Substitutions in a nanobody against a SnoaL-like protein

The target is a SnoaL-like domain-containing protein from Actinomycetes. Its site combines a helical stretch bearing hydrophobic and basic side chains with loops that offer prolines, aromatic rings and acidic groups.

Target sequence: MRRKVVALSVHEKAQKPEDLTRLFVERANARDAAGIAALYEPDAVMAYPAGSQTVGRAAIRELWERVLAHAPRFEPEAPLPTLISGDIALTSTPPKDGSGARAQVVRRQSDGTWLRLIDQPEFNPPTP

The binder is a 122-residue nanobody that starts as: QVQLQESGGGLVQPGGSLRLSCAASGFTINDYAMSWVRQAPGEGREWVSAIRKYSSTTYYADSVKGRFTIARDNVKNTLYLLMDSLKSDDTAVYYCARGYQIAGYVGDYDIWGQGTQVTVSS

Predicted complex (target, then binder):
């Protein structure tokens, strides 16, 4: 595992919905589970594990601490165009290399920045 | 029942080569992300390599890149780790692990093998 090459700013906030996708990859590569969780609203819902949910920023942080302990570095993602309706947007990533599509419902905050409120981290869940 | 069984470990000289095998039963390995993880004496587990489900895309820890090769044989339902240019630092118990992909990421493991010992010593 490579040491962090560039320290990520824990203060950088997503100015556009697409920034959430970029910041996720950067923070995952920095092994920064707290920084990943900060991309989610406090009560956000992630559709993981299959058939279940991870609810809330604290639980999402704990999940990513476990996952990042044993994981390769992430490649930059190439998202599909963002769909925006008022203060809500859908960000998505097409299926690639045996991974299913990913999608997030994201919401504009009072300061104009964006956070994830619903996250489908892989549309094609693992086969049982 | 769902199981992973590693084999192929042993004693080898520095610069030598080994091929580890991980035979899977009770499930199809191509349906999952598969990883090799090692544990040296007195240390925590260190991820070594992974291969994505339904794909030939592979990942390697920096410490083994260029020396180790992960491969999957779907006919034999077996995962392999080809280890070349072995160093004393590679001495460890090597585990095969079945994982799930989350956001394209492989690191959440639910089934582990019993491990196979690799010892690199002159």
């Amino acid at each position: 595992m490579r040491r962090k090459v560039v320290a990520l700013s824990v203060h950088e906030k997503a100015q556009k919905p697409e920034d959430l996708t970029r910041l996720f990859v950067e923070r995952a590569n920095a092994r920064d589970a707290a920084g990943i969780a900060a991309l989610y609203e406090p009560d956000a819902v992630m559709a993981y594990p299959a058939g279940s949910q991870t609810v809330g920023r604290a639980a999402i942080r704990e999940l990513w601490e476990r996952v990042l302990a044993h994981a390769p570095r992430f490649e930059p993602e190439a998202p599909l165009p963002t769909l925006i309706s008022g203060d809500i947007a859908l960000t998505s990533t097409p299926p690639k290399d045996g991974s299913g599509a990913r999608a997030q419902v994201v919401r504009r905050q009072s300061d104009g920045t964006w956070l994830r409120l619903i996250d489908q981290p892989e549309f094609n869940p693992p086969t049982p | 029942q769902v199981q992973l069984q590693e084999s192929g470990g042993g004693l080898v000289q520095p610069g030598g080569s080994l091929r580890l095998s991980c035979a899977a039963s009770g499930f199809t390995i191509n349906d999952y992300a598969m990883s090799w993880v090692r544990q040296a004496p007195g240390e925590g587990r260190e991820w070594v390599s992974a291969i994505r489900k339904y794909s030939s895309t592979t990942y390697y820890a920096d410490s083994v890149k260029g020396r180790f090769t992960i491969a999957r044989d779907n006919v034999k339902n077996t995962l392999y780790l080809l280890m070349d240019s072995l160093k004393s630092d590679d001495t460890a118990v090597y585990y095969c692990a079945r994982g799930y992909q989350i956001a394209g990421y492989v690191g959440d493991y639910d089934i582990w093998g019993q491990g196979t010992q690799v010892t690199v010593s002159s």

Numbering runs sequentially along each chain and follows no antibody scheme. All structures and changes in binding here are predictions, not measurements. Each mutant is made from, and compared with, the template, meaning the best binder so far.

The first mutant carries p.Ile102Met, p.Ala103Ser and p.Asp108Asn in CDR3. Ile102 nestles among target Tyr48, Leu63, Trp64, Val67 and Pro121. Ala103 touches target Phe24 and Trp64 and shares a backbone hydrogen bond with Pro121, while Asp108 hydrogen-bonds to target Tyr48 and forms a salt bridge with Arg66. The predicted verdict is strongly detrimental. No reliable pose emerges, so lost charge and disturbed nonpolar packing are only possible causes.

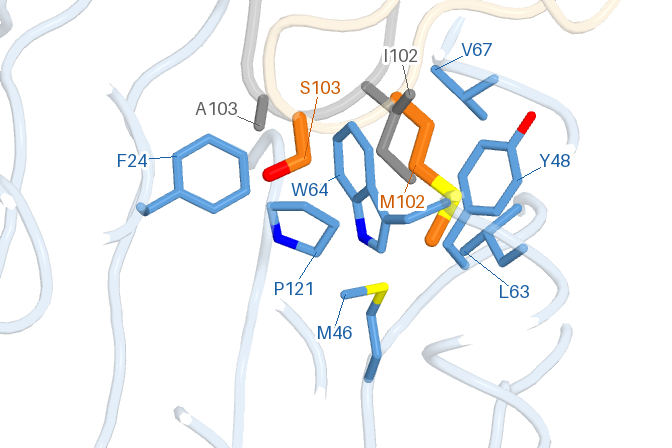
p.Ile102Met and p.Ala103Ser overlaid on the template pose near target Trp64 and Pro121, with old side chains gray, new ones orange and target residues blue. Dashes in these pictures mark polar contacts in a single prediction; the text goes by what most predictions agree on, which may be fewer bonds.

In CDR1, p.Asp31Ser replaces a residue with no stable target contact. The binder's modelled hold is essentially unchanged. Ser31 only grazes target Pro128, and a salt bridge appearing between binder Arg52 and target Asp97 brings no evident benefit.

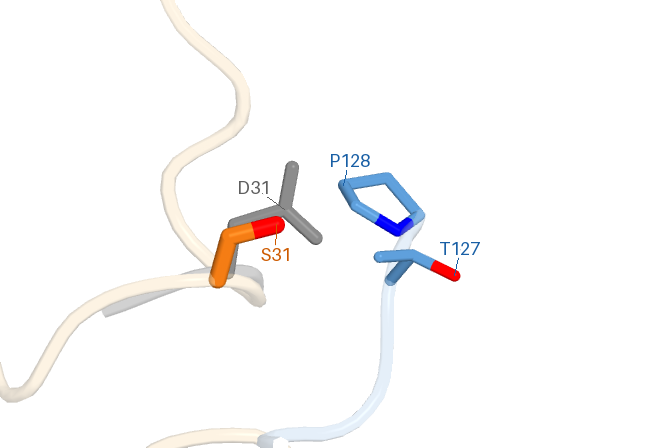
p.Asp31Ser beside target Thr127 and Pro128.

Next door, p.Asn30Asp adds charge at another position that does not engage the target. After this substitution, the binder is expected to bind as before. The same Arg52 bridge appears, but Asp30 stays unengaged, which probably explains the tolerance.

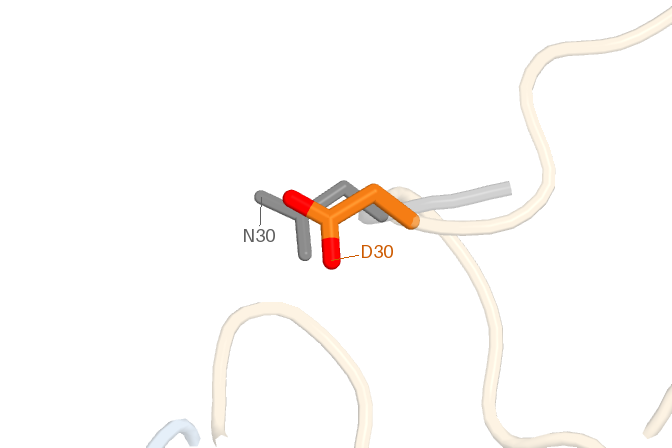
p.Asn30Asp, with no target residue near enough to draw.

The p.Tyr100Phe mutant removes the hydroxyl from a CDR3 ring that brushes target Tyr48. The resulting binder is predicted to be about as tight as the template. Phe100 keeps that light touch and the Arg52 bridge appears again. The hydroxyl seems dispensable, and the starting design remains the template.

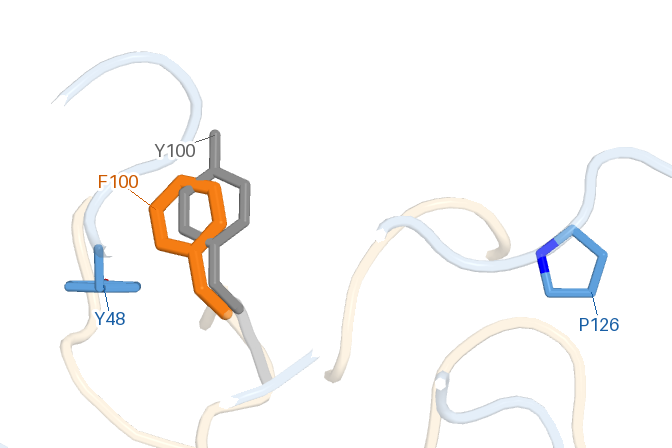
p.Tyr100Phe with target Tyr48 and Pro126.

With p.Asp108Ile, a branched hydrocarbon replaces the acid that bonds to target Tyr48 and Arg66. The computed verdict is beneficial, and this mutant becomes the template. Ile108 rests against target Tyr48, Pro49 and Arg66, and the backbones of binder residues 100 and 108 hydrogen-bond to Tyr48. The Arg52 bridge also forms. The new packing and backbone bonds plausibly outweigh losing the Arg66 salt bridge and some contact with target Leu63 and Trp64.

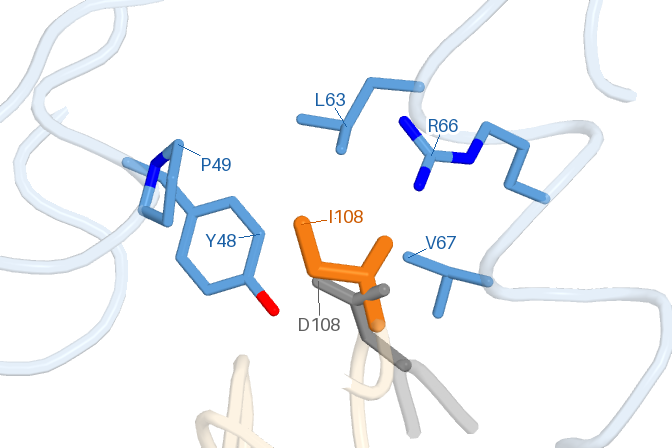
p.Asp108Ile among target Tyr48, Pro49 and Arg66.

The next mutant combines p.Tyr59Asn, p.Tyr100Ala and p.Ile102Leu. Tyr59 in CDR2 lies against target Pro72, Tyr100 covers target Tyr48, Pro49 and Ala50, and Ile102 sits in the hydrophobic patch around target Trp64. The predicted hold is weaker. Asn59 still meets Pro72 and Leu102 adds target Met46, but Ala100 retains only Tyr48. Binder Lys53 and Ala103 also lose target Asn124 and Phe24, respectively. Reduced packing may contribute, though no substitution can be singled out.

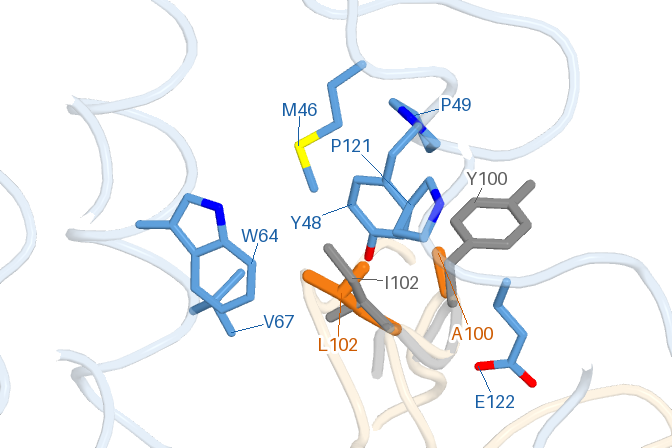
p.Ile102Leu and p.Tyr100Ala near target Met46, Tyr48 and Trp64.

In CDR1, p.Tyr32His changes a ring that has no lasting contact with the target. Afterward, the binder is expected to bind more loosely. His32 also stays off the target, and binder Ile108 gains contact with target Leu63, so the contacts do not explain the decline.

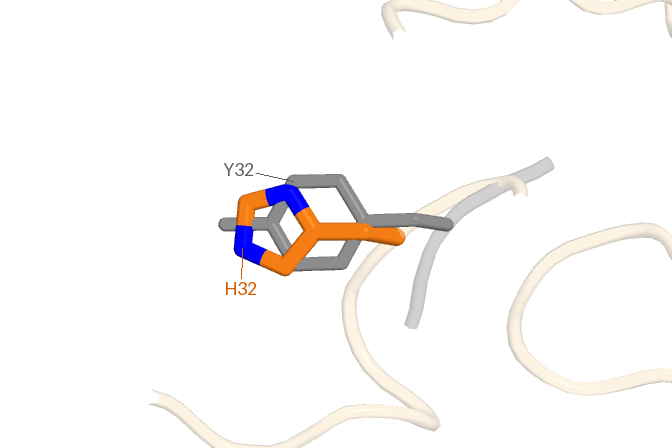
p.Tyr32His, with no target residue within drawing range.

Another mutant joins p.Thr57Asn, p.Gln101Tyr and p.Gly107Leu. In the template, Thr57 hydrogen-bonds to target Asp97 and Gln101 to target Glu122, while Gly107 skims target Tyr48 and Val67. The result is modelled as a far looser binder than the template and cannot be placed with confidence. Larger side chains might crowd CDR3 or disrupt those bonds.

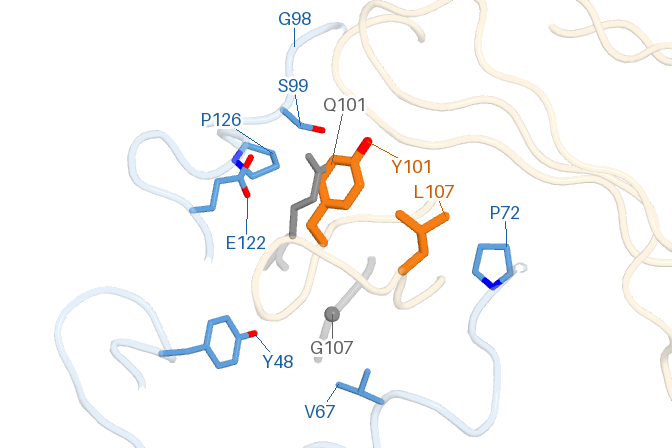
p.Gln101Tyr and p.Gly107Leu with target Tyr48, Val67 and Glu122.

Within CDR2, p.Tyr54Lys, p.Ser55Thr and p.Tyr59Asp come together. Tyr54 grazes target Gly98, Ser55 hydrogen-bonds to target Asp97, and Tyr59 leans on target Pro72. The predicted effect is inconsequential, and the template stays. Lys54 brushes target Pro125 and Thr127, Thr55 meets Gly98, and Asp59 disengages. Binder Arg52 loses its Asp97 bridge as binder Ala103 reaches target Arg102, so gains and losses may cancel.

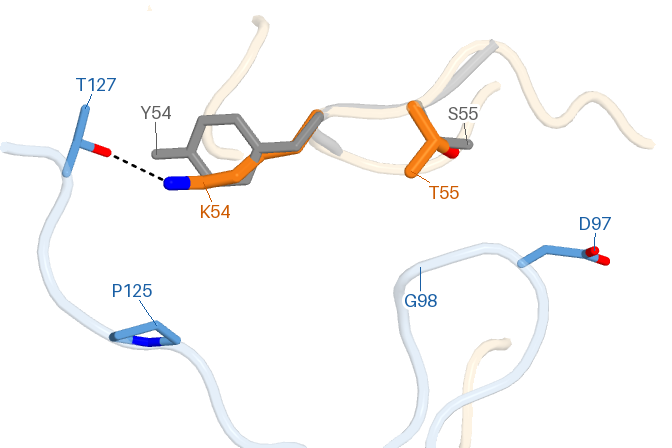
p.Ser55Thr and p.Tyr54Lys near target Asp97, Gly98 and Pro125, with the template overlaid on the new pose.

The substitutions p.Ser55Lys, p.Tyr105Lys and p.Ile108Leu span CDR2 and CDR3. Ser55 bonds to target Asp97, and Ile108 lies against target Tyr48, Pro49 and Arg66. Tyr105 covers target Ala71, Pro72 and Phe74 and hydrogen-bonds to the Glu75 backbone. This mutant's computed hold is much weaker, with no dependable pose. Lysine would poorly mimic a broad aromatic ring, but its share of the loss is unknown.

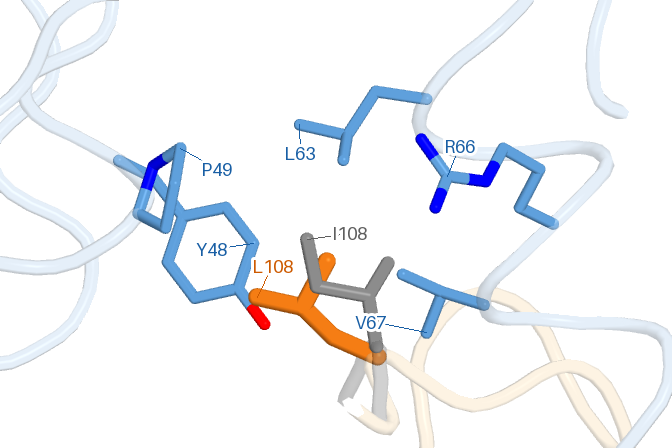
p.Ile108Leu overlaid on the template pose beside target Tyr48, Pro49 and Arg66.

The next mutant carries p.Ile29Phe, p.Tyr32His and p.Ile108Asp. Neither Ile29 nor Tyr32 steadily touches the target, whereas Ile108 contacts target Tyr48, Pro49 and Arg66. After these substitutions, the binder is predicted to bind far more tightly, and it becomes the template. Asp108 recovers its salt bridge to Arg66, bonds to Tyr48 and touches target Val67. The pose shifts: binder Arg52 leaves target Asp97 and Ser99 for Glu122, binder Tyr59 bonds to the target Gly98 backbone, and binder Asp62 nears the similarly charged target Glu75.

Phe29 and His32 make no stable target contact, so they may act through loop shape. Earlier, His32 alone fared worse than tyrosine and Asp108 worse than isoleucine, which suggests that their effects depend on context. Phe29 is not tested alone, so the credit belongs to the combination.

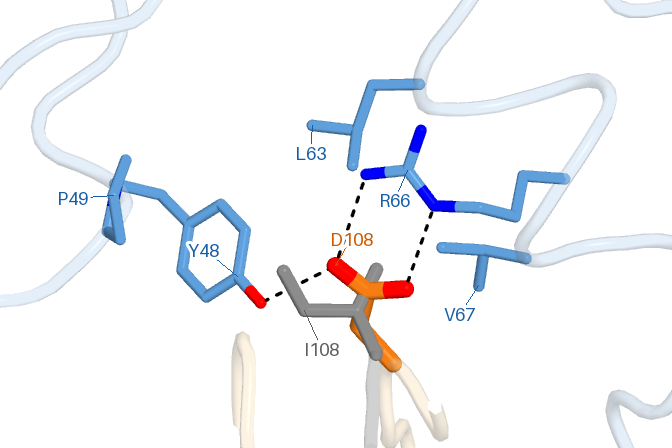
p.Ile108Asp among target Tyr48, Arg66 and Val67.

In CDR2, p.Arg52Phe, p.Thr57Met and p.Tyr59His replace the arginine paired with target Glu122 and the residues contacting target Gly98. The resulting binder is predicted to be looser than the template. In a shifted pose, Phe52 meets target Gly98 and Ser99, Met57 meets target Asp97, and His59 just reaches target Pro72. The lost polar bonds may matter, as may CDR3 packing lost at target Pro121 and Trp64.

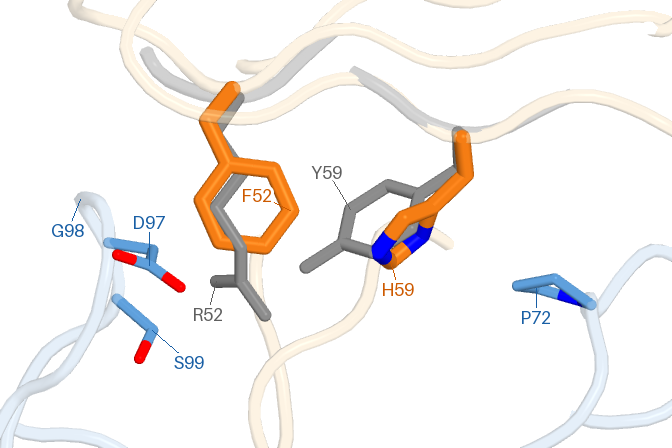
p.Arg52Phe and p.Tyr59His near target Pro72, Gly98 and Ser99, with the template overlaid on the new pose.

Another mutant combines p.Arg52Tyr, p.Ala103Tyr and p.Gly104His. Arg52 and the Gly104 backbone both engage target Glu122, and Ala103 rests on target Pro121. The modelled verdict is strongly detrimental. Yet Tyr103 reaches target Phe24, Trp64, Arg102 and Pro121 and hydrogen-bonds to Arg116 and Asp119, while Tyr52 and His104 meet target Ser99. The pose moves and the original Glu122 links disappear, suggesting that added contacts need not repay a displaced arrangement.

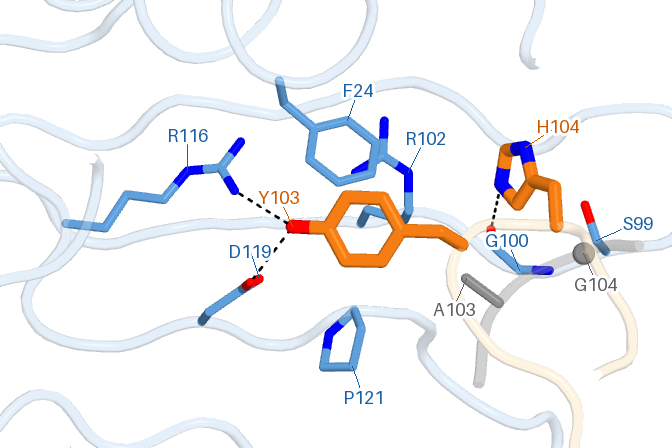
p.Ala103Tyr and p.Gly104His with target Phe24, Ser99, Arg116 and Asp119.

The set p.Arg52Tyr, p.Tyr105Pro and p.Gly107Lys alters the partner of target Glu122, the ring contacting target Pro72 and Glu75, and a glycine grazing target Val67. The binder's predicted hold is far weaker. Its placement is uncertain, but losing the salt bridge or constraining the CDR3 backbone could each be costly.

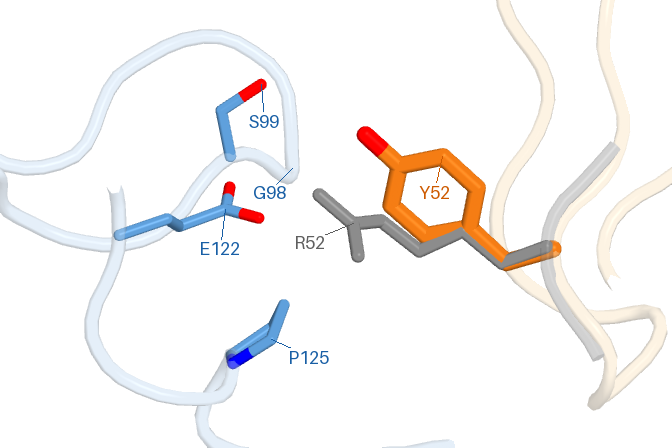
p.Arg52Tyr overlaid on the template pose near target Glu122 and Pro125.

Next come p.Tyr54Phe, p.Ser56Val and p.Asp108Asn. Tyr54 has no steady partner here, Ser56 touches target Pro128, and Asp108 bonds to target Tyr48 and Arg66. After the change, the binder is expected to bind much more loosely, and no trustworthy pose is found. Neutral asparagine cannot form the salt bridge, although the earlier gain with isoleucine shows that charge is not always required.

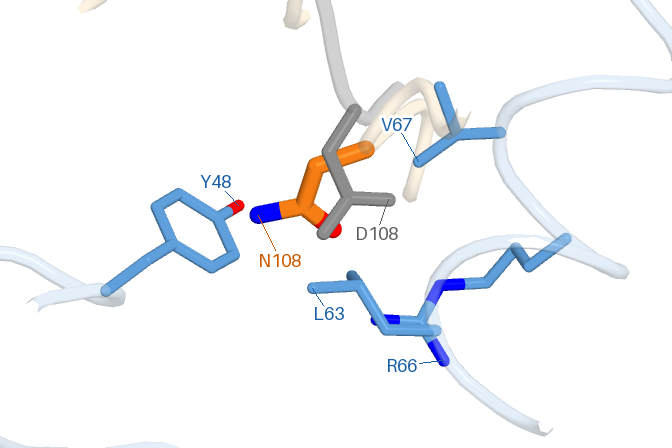
p.Asp108Asn overlaid on the template pose beside target Tyr48 and Arg66.

The mutant with p.Arg52Leu, p.Tyr105Arg and p.Val106Thr changes Arg52 at target Glu122, Tyr105 at target Pro72 and Glu75, and Val106 against target Trp64 and Phe74. It is computed to be a far looser binder than the template. With no settled pose, a lost charge pair and a more polar CDR3 remain tentative explanations.

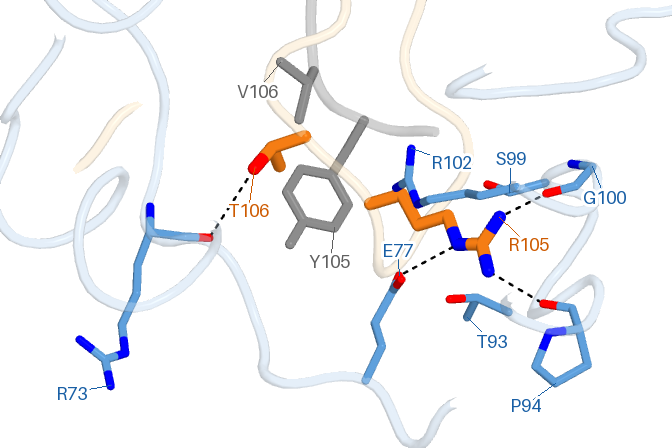
p.Tyr105Arg and p.Val106Thr with target Arg73, Glu77 and Arg102.

The substitution p.Ala103Gly removes the methyl group from a residue resting on target Pro121. The predicted verdict is strongly detrimental. Gly103 makes a backbone hydrogen bond to Pro121, but the pose shifts, and binder Tyr59 and Gly104 lose their bonds to target Gly98 and Glu122. New contacts from binder Tyr105 to target Phe74 and Glu77 do not appear to compensate. Alanine probably supplies both a close fit and restraint on the loop.

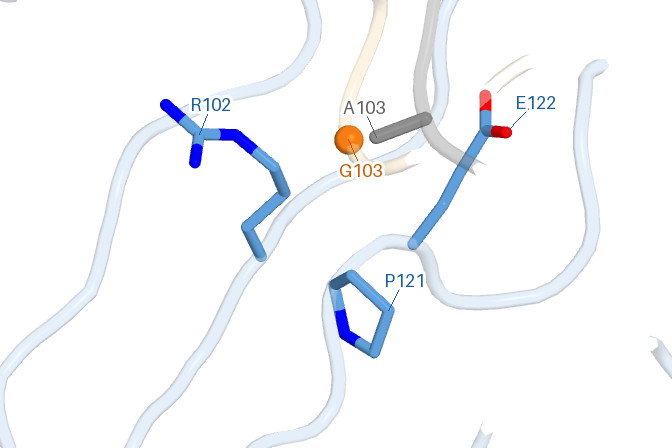
p.Ala103Gly near target Arg102, Pro121 and Glu122.

The best design overall is the p.Ile29Phe, p.Tyr32His and p.Ile108Asp mutant, with a confidently modelled interface and far better predicted binding than the start. Because position 108 returns to aspartate, only Phe29 and His32 differ from the starting nanobody.

Final sequence: QVQLQESGGGLVQPGGSLRLSCAASGFTFNDHAMSWVRQAPGEGREWVSAIRKYSSTTYYADSVKGRFTIARDNVKNTLYLLMDSLKSDDTAVYYCARGYQIAGYVGDYDIWGQGTQVTVSS

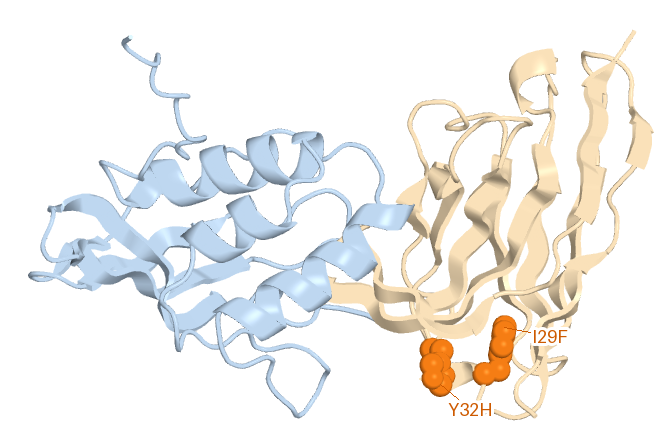
The final complex, with the target pale blue, the binder pale orange, and binder Phe29 and His32 as orange spheres.

The predictions favor a binder whose CDR3 presents nonpolar side chains to the target's hydrophobic patch: Ile102 among target Tyr48, Leu63, Trp64, Val67 and Pro121, Val106 against target Trp64 and Phe74, and a compact Ala103 on target Pro121. Aromatic Tyr105 covers target Pro72, and Tyr100 lies on target Tyr48, a position where phenylalanine does about as well in the starting design. Position 108 suits either an acid that pairs with target Arg66 or, in the starting background, an isoleucine that packs there.

Around this core, the favored pose links binder Arg52 and the Gly104 backbone to target Glu122, and binder Tyr59 to target Gly98. Framework Arg45, Trp47 and Trp112 add packing at target His70 and Pro72. Phe29 and His32 are best kept together despite lying off the interface, while binder positions 30 and 31 tolerate the small polar changes tried.

The predictions argue most directly against glycine at binder position 103. They also disfavor combinations that remove Arg52 or Tyr105, put asparagine at 108, or enlarge the small residues at 103, 104 and 107, although none of those substitutions is tested alone.